# Side-chain swaps in a minibinder against a Microbulbifer DJ-1 family protein

This site on a DJ-1 family protein from Microbulbifer poses a mixed chemical problem: nonpolar side chains lie among charged groups and exposed backbone, and covering a polar group costs it contact with water. Structures and outcomes alike are computed here, not measured by experiment.

Target sequence: MPKILIPVADGNEDIETIAIYDILSRTEAELALASIMPSRRITTLRNLVIEAPCSIEDCLDSTWDLIALPGGKEGAEQMHNSAPLIKLIREQLESGRWLGAICTAPVIVLGRQGLITNFKATCYKTFRSELSQYVKETSDQRVVVDRNLVTSQSPGTSIEFAFELVTCLFGKDLSKEIAQTVNVYLPPE

Starting 67-residue binder: DPVARYSRIFRHRLARDVDEARLEELLRTYRRRLRAALERSGATDENEQFRIANEVLIEIRRAAAAQ

Binder helix 1 faces the target's N-terminus, D65 and G96, while helix 3 crosses target W98, R147 and F170. Each candidate is made from, and compared with, the template, meaning the best design so far.

## R13A/E46D/I58P

Binder R13 hydrogen-bonds to the backbone of target L169, E46 forms a salt bridge with target R147, and I58 rests on target L169, F170 and G171. When it comes to R13A/E46D/I58P, predicted binding gets far worse. No reliable pose emerges. Proline probably disrupts helix 3, though the other swaps may contribute.

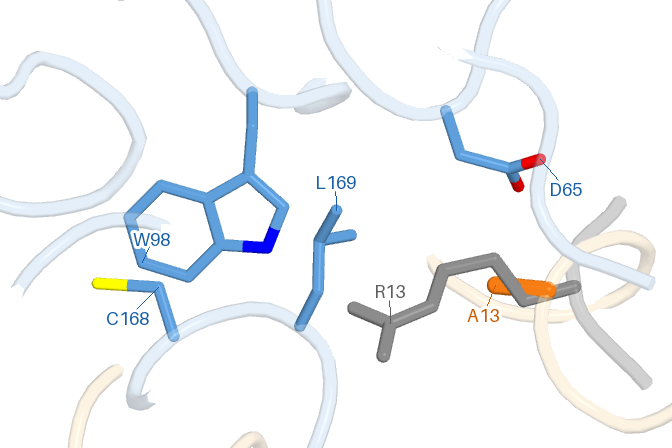
R13A laid onto the template's pose, with the old side chain gray, the new one orange, and target D65, W98, C168 and L169 blue. Throughout, dashed lines are the polar contacts of just the one model drawn; only those that persist from model to model count as bonds in the text.

## R13K/R16S

Binder R13 bonds to the target's L169 backbone, while R16 pairs with target D65, bonds to the T63 backbone and lies against the like-charged K3. If we introduce R13K/R16S, we expect much looser binding. The binder's placement becomes uncertain. Serine is probably too short to reach D65, but the two swaps cannot be separated.

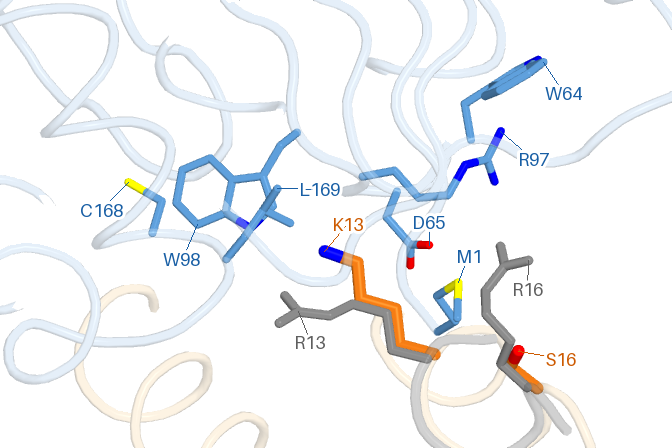
R13K/R16S near target M1, D65, W98 and L169.

## H12E/I58L

Binder H12 leans on target R97, and I58 covers target L169 through G171. Edited by H12E/I58L, the binder is predicted to bind more strongly, and this candidate becomes the template. E12 now meets target T63, and L58 only target F170. Binder R16 shifts from target K3 and T63 to M1, and binder D17 loses its bond to M1. These contacts do not readily explain the gain.

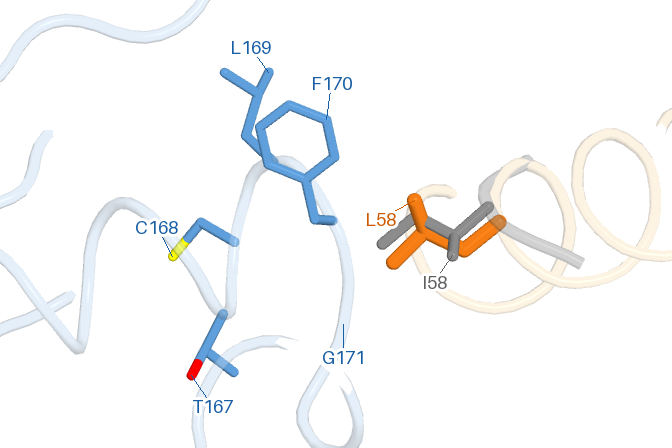
I58L beside target L169, F170 and G171.

## E12K/F50D

Binder E12 touches target T63, and F50 on helix 3 nestles against target W98, R147 and N148. With E12K/F50D, modelled binding gets far worse. No dependable complex is found. Aspartate likely suits the aromatic ring's surroundings poorly, although the charge reversal at position 12 may also matter.

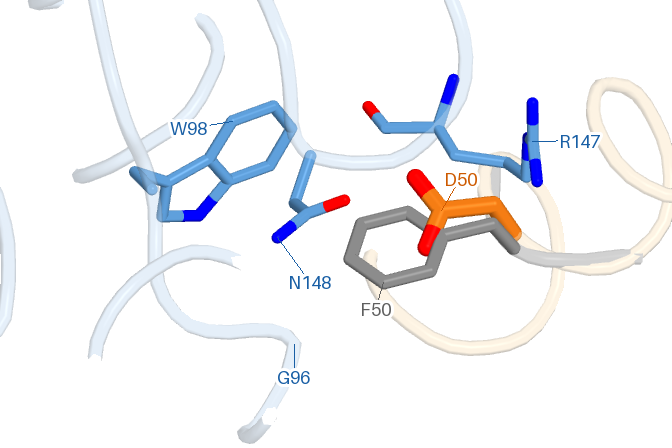
F50D overlaid on the template's pose, with target W98, R147 and N148.

## I9L/N54A

Binder I9 sits on target G96, while N54 contacts target W98 and hydrogen-bonds to the C168 backbone. If we introduce I9L/N54A, the prediction is much looser binding. L9 reaches target S95 and G96, but A54 only grazes W98. Binder R13 and R16 also lose hold of target L169 and M1, respectively. Alanine cannot replace the amide's hydrogen bond, a plausible but unisolated cause.

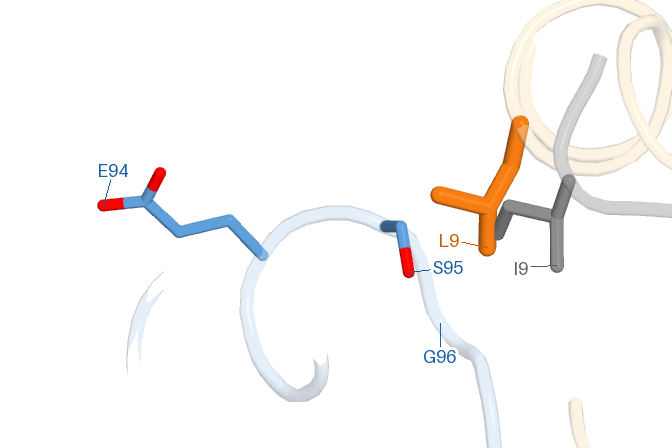
I9L beside target E94, S95 and G96.

## F50L

Binder F50 lays its ring against target W98, R147 and N148. Carrying F50L alone, the binder is expected to bind far less strongly. It cannot be placed with confidence. Leucine is also nonpolar, so the ring's size and flat face probably matter beyond hydrophobicity.

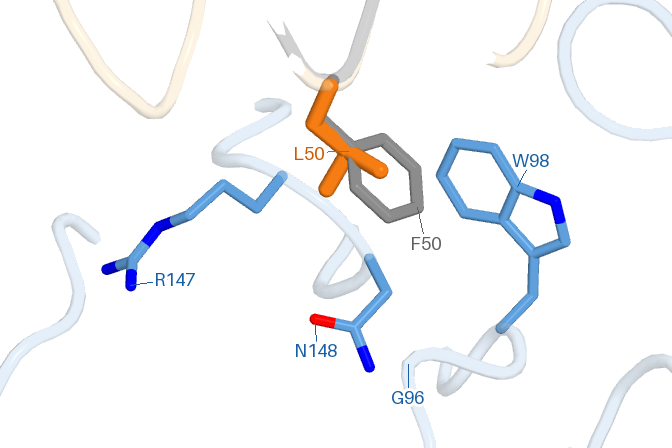
F50L superimposed on the template's pose, near target W98, R147 and N148.

## I9R/A15E

On binder helix 1, I9 contacts target G96, while A15 has no lasting partner. For I9R/A15E, computed binding gets far worse. R9 merely skims target E94, S95 and G96, and E15 stays unengaged. The links from binder R13 to target L169 and from R16 to target M1 disappear. A long, charged side chain may fit poorly where compact isoleucine sits, though A15E could share the blame.

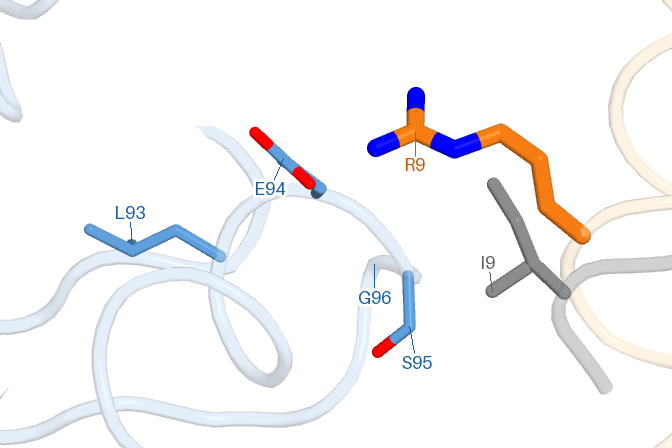
I9R near target L93 through G96.

## R13Q

In the template, binder R13 forms a salt bridge with target D65 and bonds to the L169 backbone. If we introduce R13Q, we see tighter predicted binding, and the swap is carried forward. Q13 only brushes target D65 and W98, while binder R16 leaves target M1 to lie against K3 and D65 and bond to the T63 backbone. Removing one of two neighboring arginines may let the other settle better.

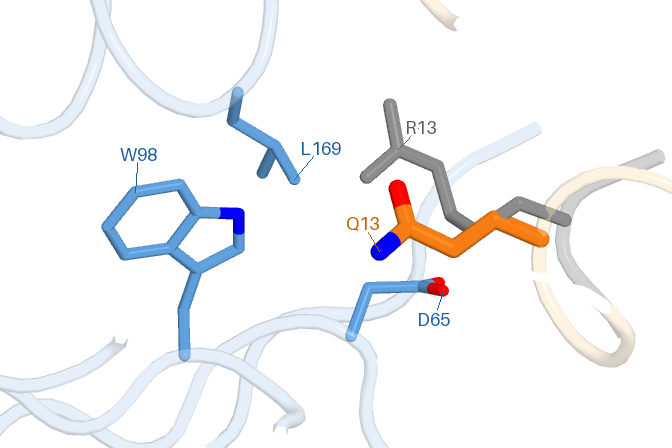
R13Q with target D65, W98 and L169.

## L58I

Binder L58 rests on target F170. Edited by L58I, the binder is predicted to bind about as strongly, so the template keeps leucine. I58 adds contact with target L169, and binder E12 pairs with target R97. Binder R16 bonds to the target's M1 backbone, but nears the positive K3 and loses its packing against D65. Either branched nonpolar residue seems adequate here.

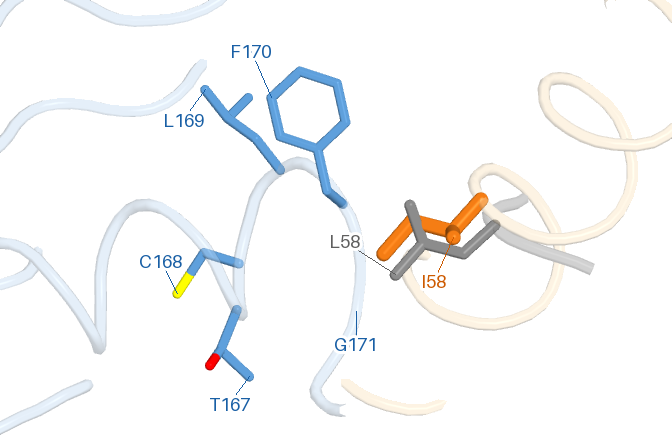
L58I against target L169, F170 and G171.

## L58Q

Binder L58 offers target F170 a hydrocarbon surface. When it comes to L58Q, predicted binding gets far worse. No trustworthy pose results. Glutamine is similar in size, so its polarity is the likely problem beside the phenyl ring.

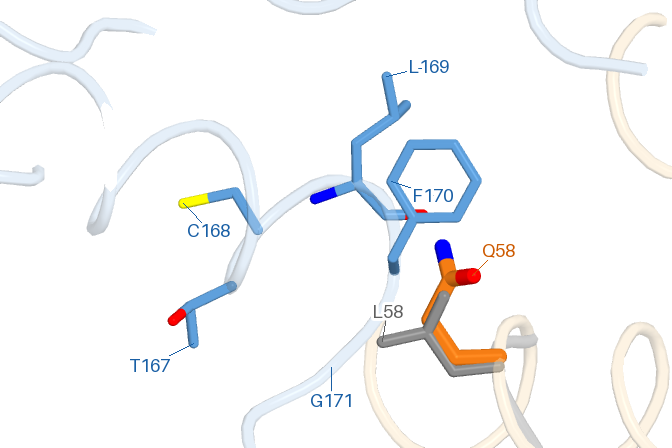
L58Q laid onto the template's pose, near target L169 and F170.

## I9Y/N47R

Binder I9 touches target G96, while N47 contacts target D146 and hydrogen-bonds to the backbone of V145 and R147. If we introduce I9Y/N47R, we expect much looser binding. The bound arrangement is unresolved. Arginine probably cannot reproduce the short amide's bonding geometry, and tyrosine's bulk may add to the loss.

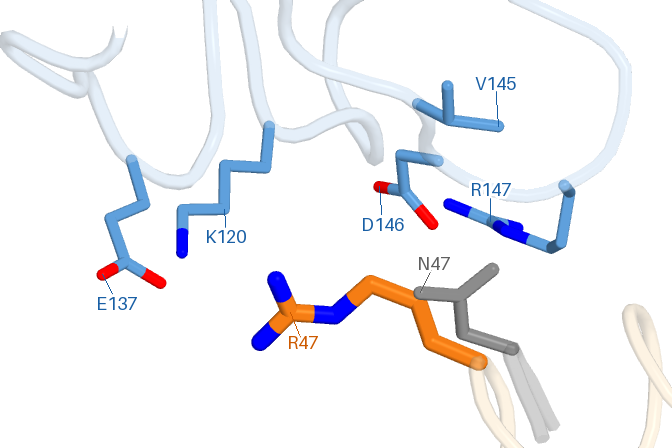
N47R near target V145, D146 and R147.

## A65R

Binder A65, near the end of helix 3, makes no consistent target contact. With A65R, the binder is computed to bind about as strongly, and the template stands. R65 forms a salt bridge with target E28. Meanwhile binder N47 loses its bond to target V145, and R16 nears target K3 and stops packing against D65. A peripheral ion pair may gain little over hydration.

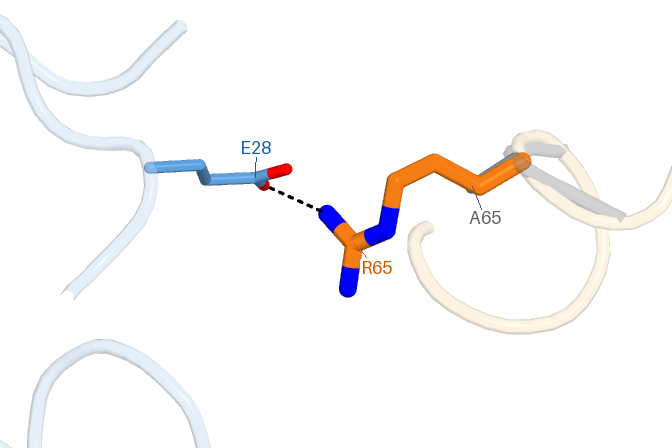
A65R with target E28.

## N54P

Binder N54 lies against target W98 and bonds to the C168 backbone. For N54P, modelled binding gets far worse. The complex has no reliable geometry. Proline removes the side-chain amide and lacks the backbone NH that a helix needs, and either could explain the loss.

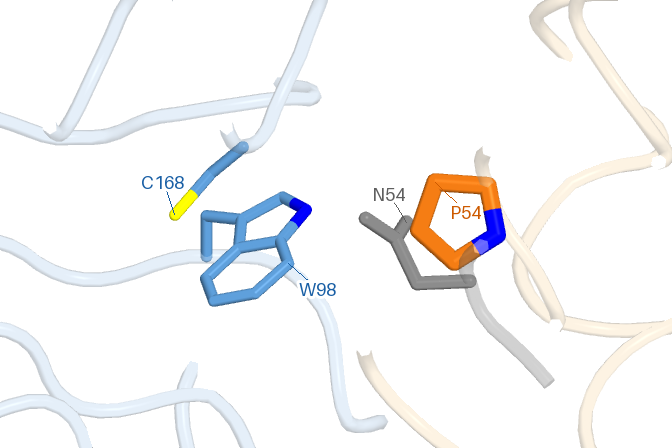
N54P beside target W98 and C168.

## D17M/L57F/L58I

In the current template, binder D17 bonds to the target's M1 backbone, L57 has no regular partner, and L58 meets target F170. If we introduce D17M/L57F/L58I, the prediction is tighter binding, making this the template.

M17 only grazes target M1, F57 stays off the target, and I58 covers target L169 and F170. Binder Q13 gains packing and a hydrogen bond with target D65, while R16 loses its T63 bond and its packing against D65. Since L58I alone is about neutral, the gain probably involves D17M or L57F, perhaps indirectly.

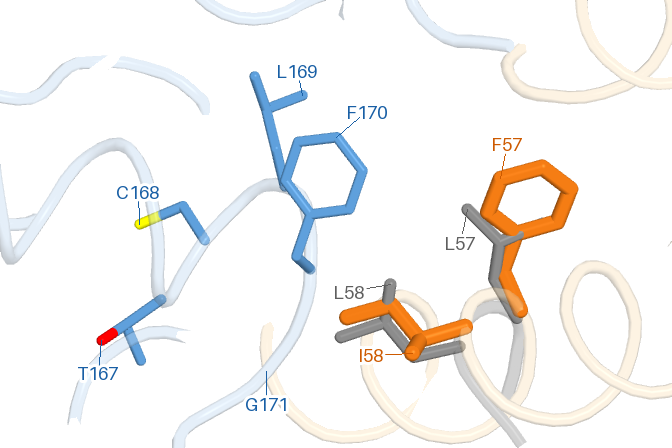
L57F/L58I near target L169, F170 and G171.

## E46D/F50Y/R61Y

Along binder helix 3, E46 pairs with target R147, F50 contacts target W98, R147 and N148, and R61 bonds to the target's L169 backbone. Edited by E46D/F50Y/R61Y, the binder is expected to bind far less strongly. Its position is uncertain. The shorter acid, the added ring hydroxyl and the lost arginine are all possible causes.

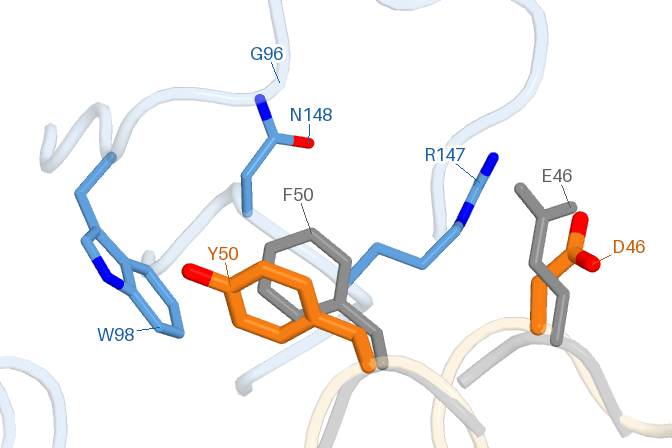
E46D/F50Y overlaid on the template's pose, with target W98, R147 and N148.

## I9Y/E12A/N47S

Binder I9 sits on target G96, E12 hydrogen-bonds to target T63, and N47 bonds to the target backbone at V145 and R147. With I9Y/E12A/N47S, predicted binding gets far worse. Y9 lies on target S95 and G96, but A12 loses contact and S47 only skims target V145 through R147. Lost hydrogen bonds are a likely cause, though no swap is isolated.

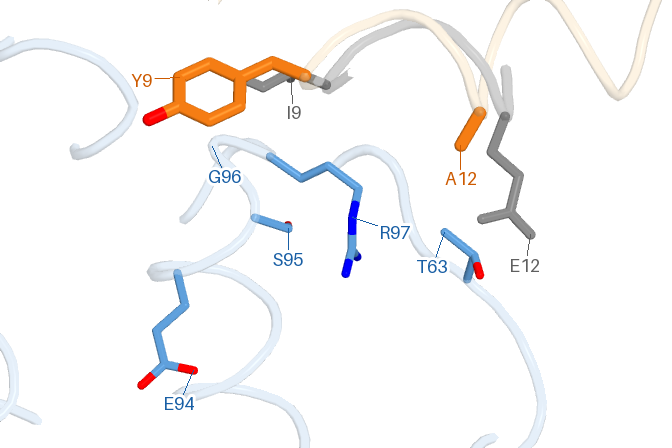
I9Y/E12A near target T63, S95, G96 and R97.

## F50Q

Binder F50 spans target W98, R147 and N148. If we introduce F50Q, we expect looser binding. Q50 keeps W98 and R147 but loses N148, and binder N47 trades its bond to target V145 for one to D146. The flat amide may partly mimic a ring, which could explain a milder loss than leucine causes in an earlier template.

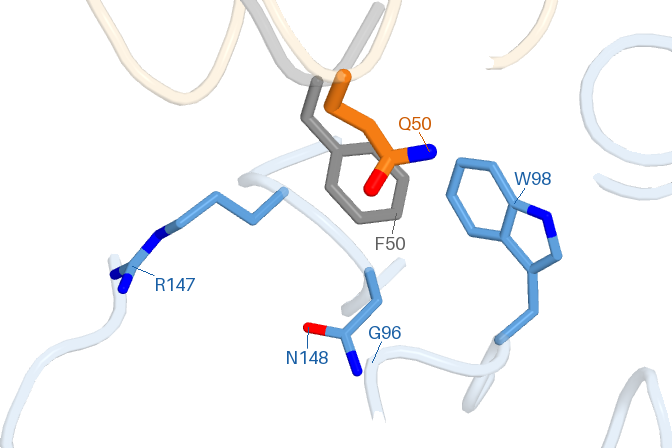
F50Q among target G96, W98, R147 and N148.

## F50W/R61P

Binder F50 rests against target W98, R147 and N148, and R61 bonds to the target's L169 backbone. Carrying F50W/R61P, the binder is predicted to bind far less strongly. No convincing pose appears. Tryptophan may be too large, but proline within helix 3 could account for the loss by itself.

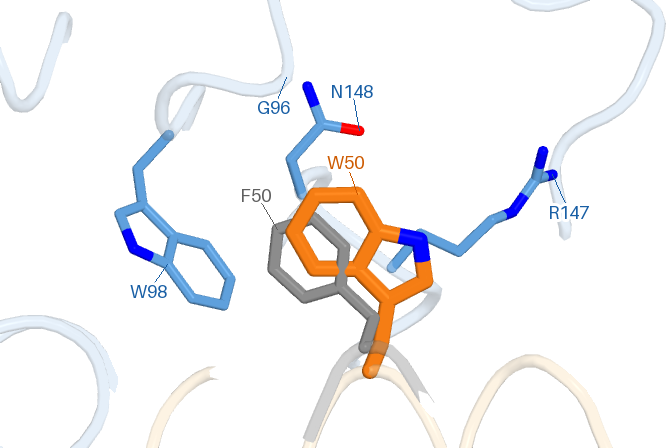
F50W near target W98, R147 and N148.

## H12E/R13Q/D17M/L57F

The best design overall is the D17M/L57F/L58I candidate, which inherits H12E and R13Q and restores the original I58. Its modelled interface is confident, and its predicted binding is far better than the starting design's.

Final sequence: DPVARYSRIFREQLARMVDEARLEELLRTYRRRLRAALERSGATDENEQFRIANEVFIEIRRAAAAQ

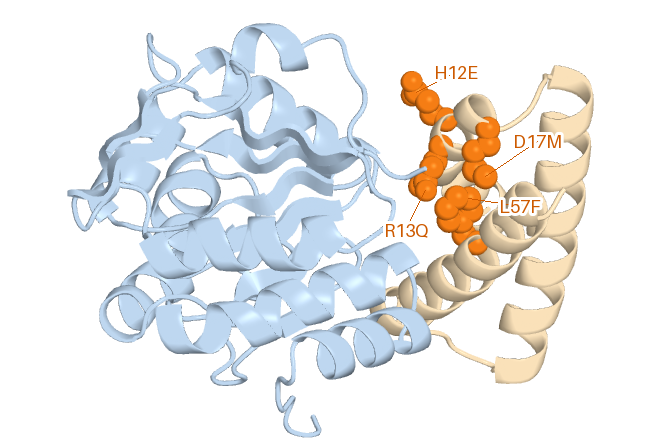
The final complex, with the target pale blue, the binder pale orange and side chains that differ from the start as orange spheres.

## What this target wants from a binder

The predictions favor an unbroken helix 3 with phenylalanine at binder position 50, against target W98, R147 and N148, and isoleucine or leucine at 58, against target F170. Single swaps support both choices. They also favor keeping binder N47, N54 and R61 for hydrogen bonds to the target backbone, and E46 opposite target R147, although that evidence comes from combined swaps or proline.

On helix 1, the favored pattern is I9 on target G96, E12 by target T63, and neutral Q13 with positive R16 around target D65. Of these, only Q13 is tested alone. Binder M17 and F57 accompany a gain without a clear interface role.

The predictions argue against proline in helix 3, replacing F50, and a polar residue at 58. Less certainly, they disfavor bulky residues at 9. An extra salt bridge at the edge of the site brings no clear predicted benefit.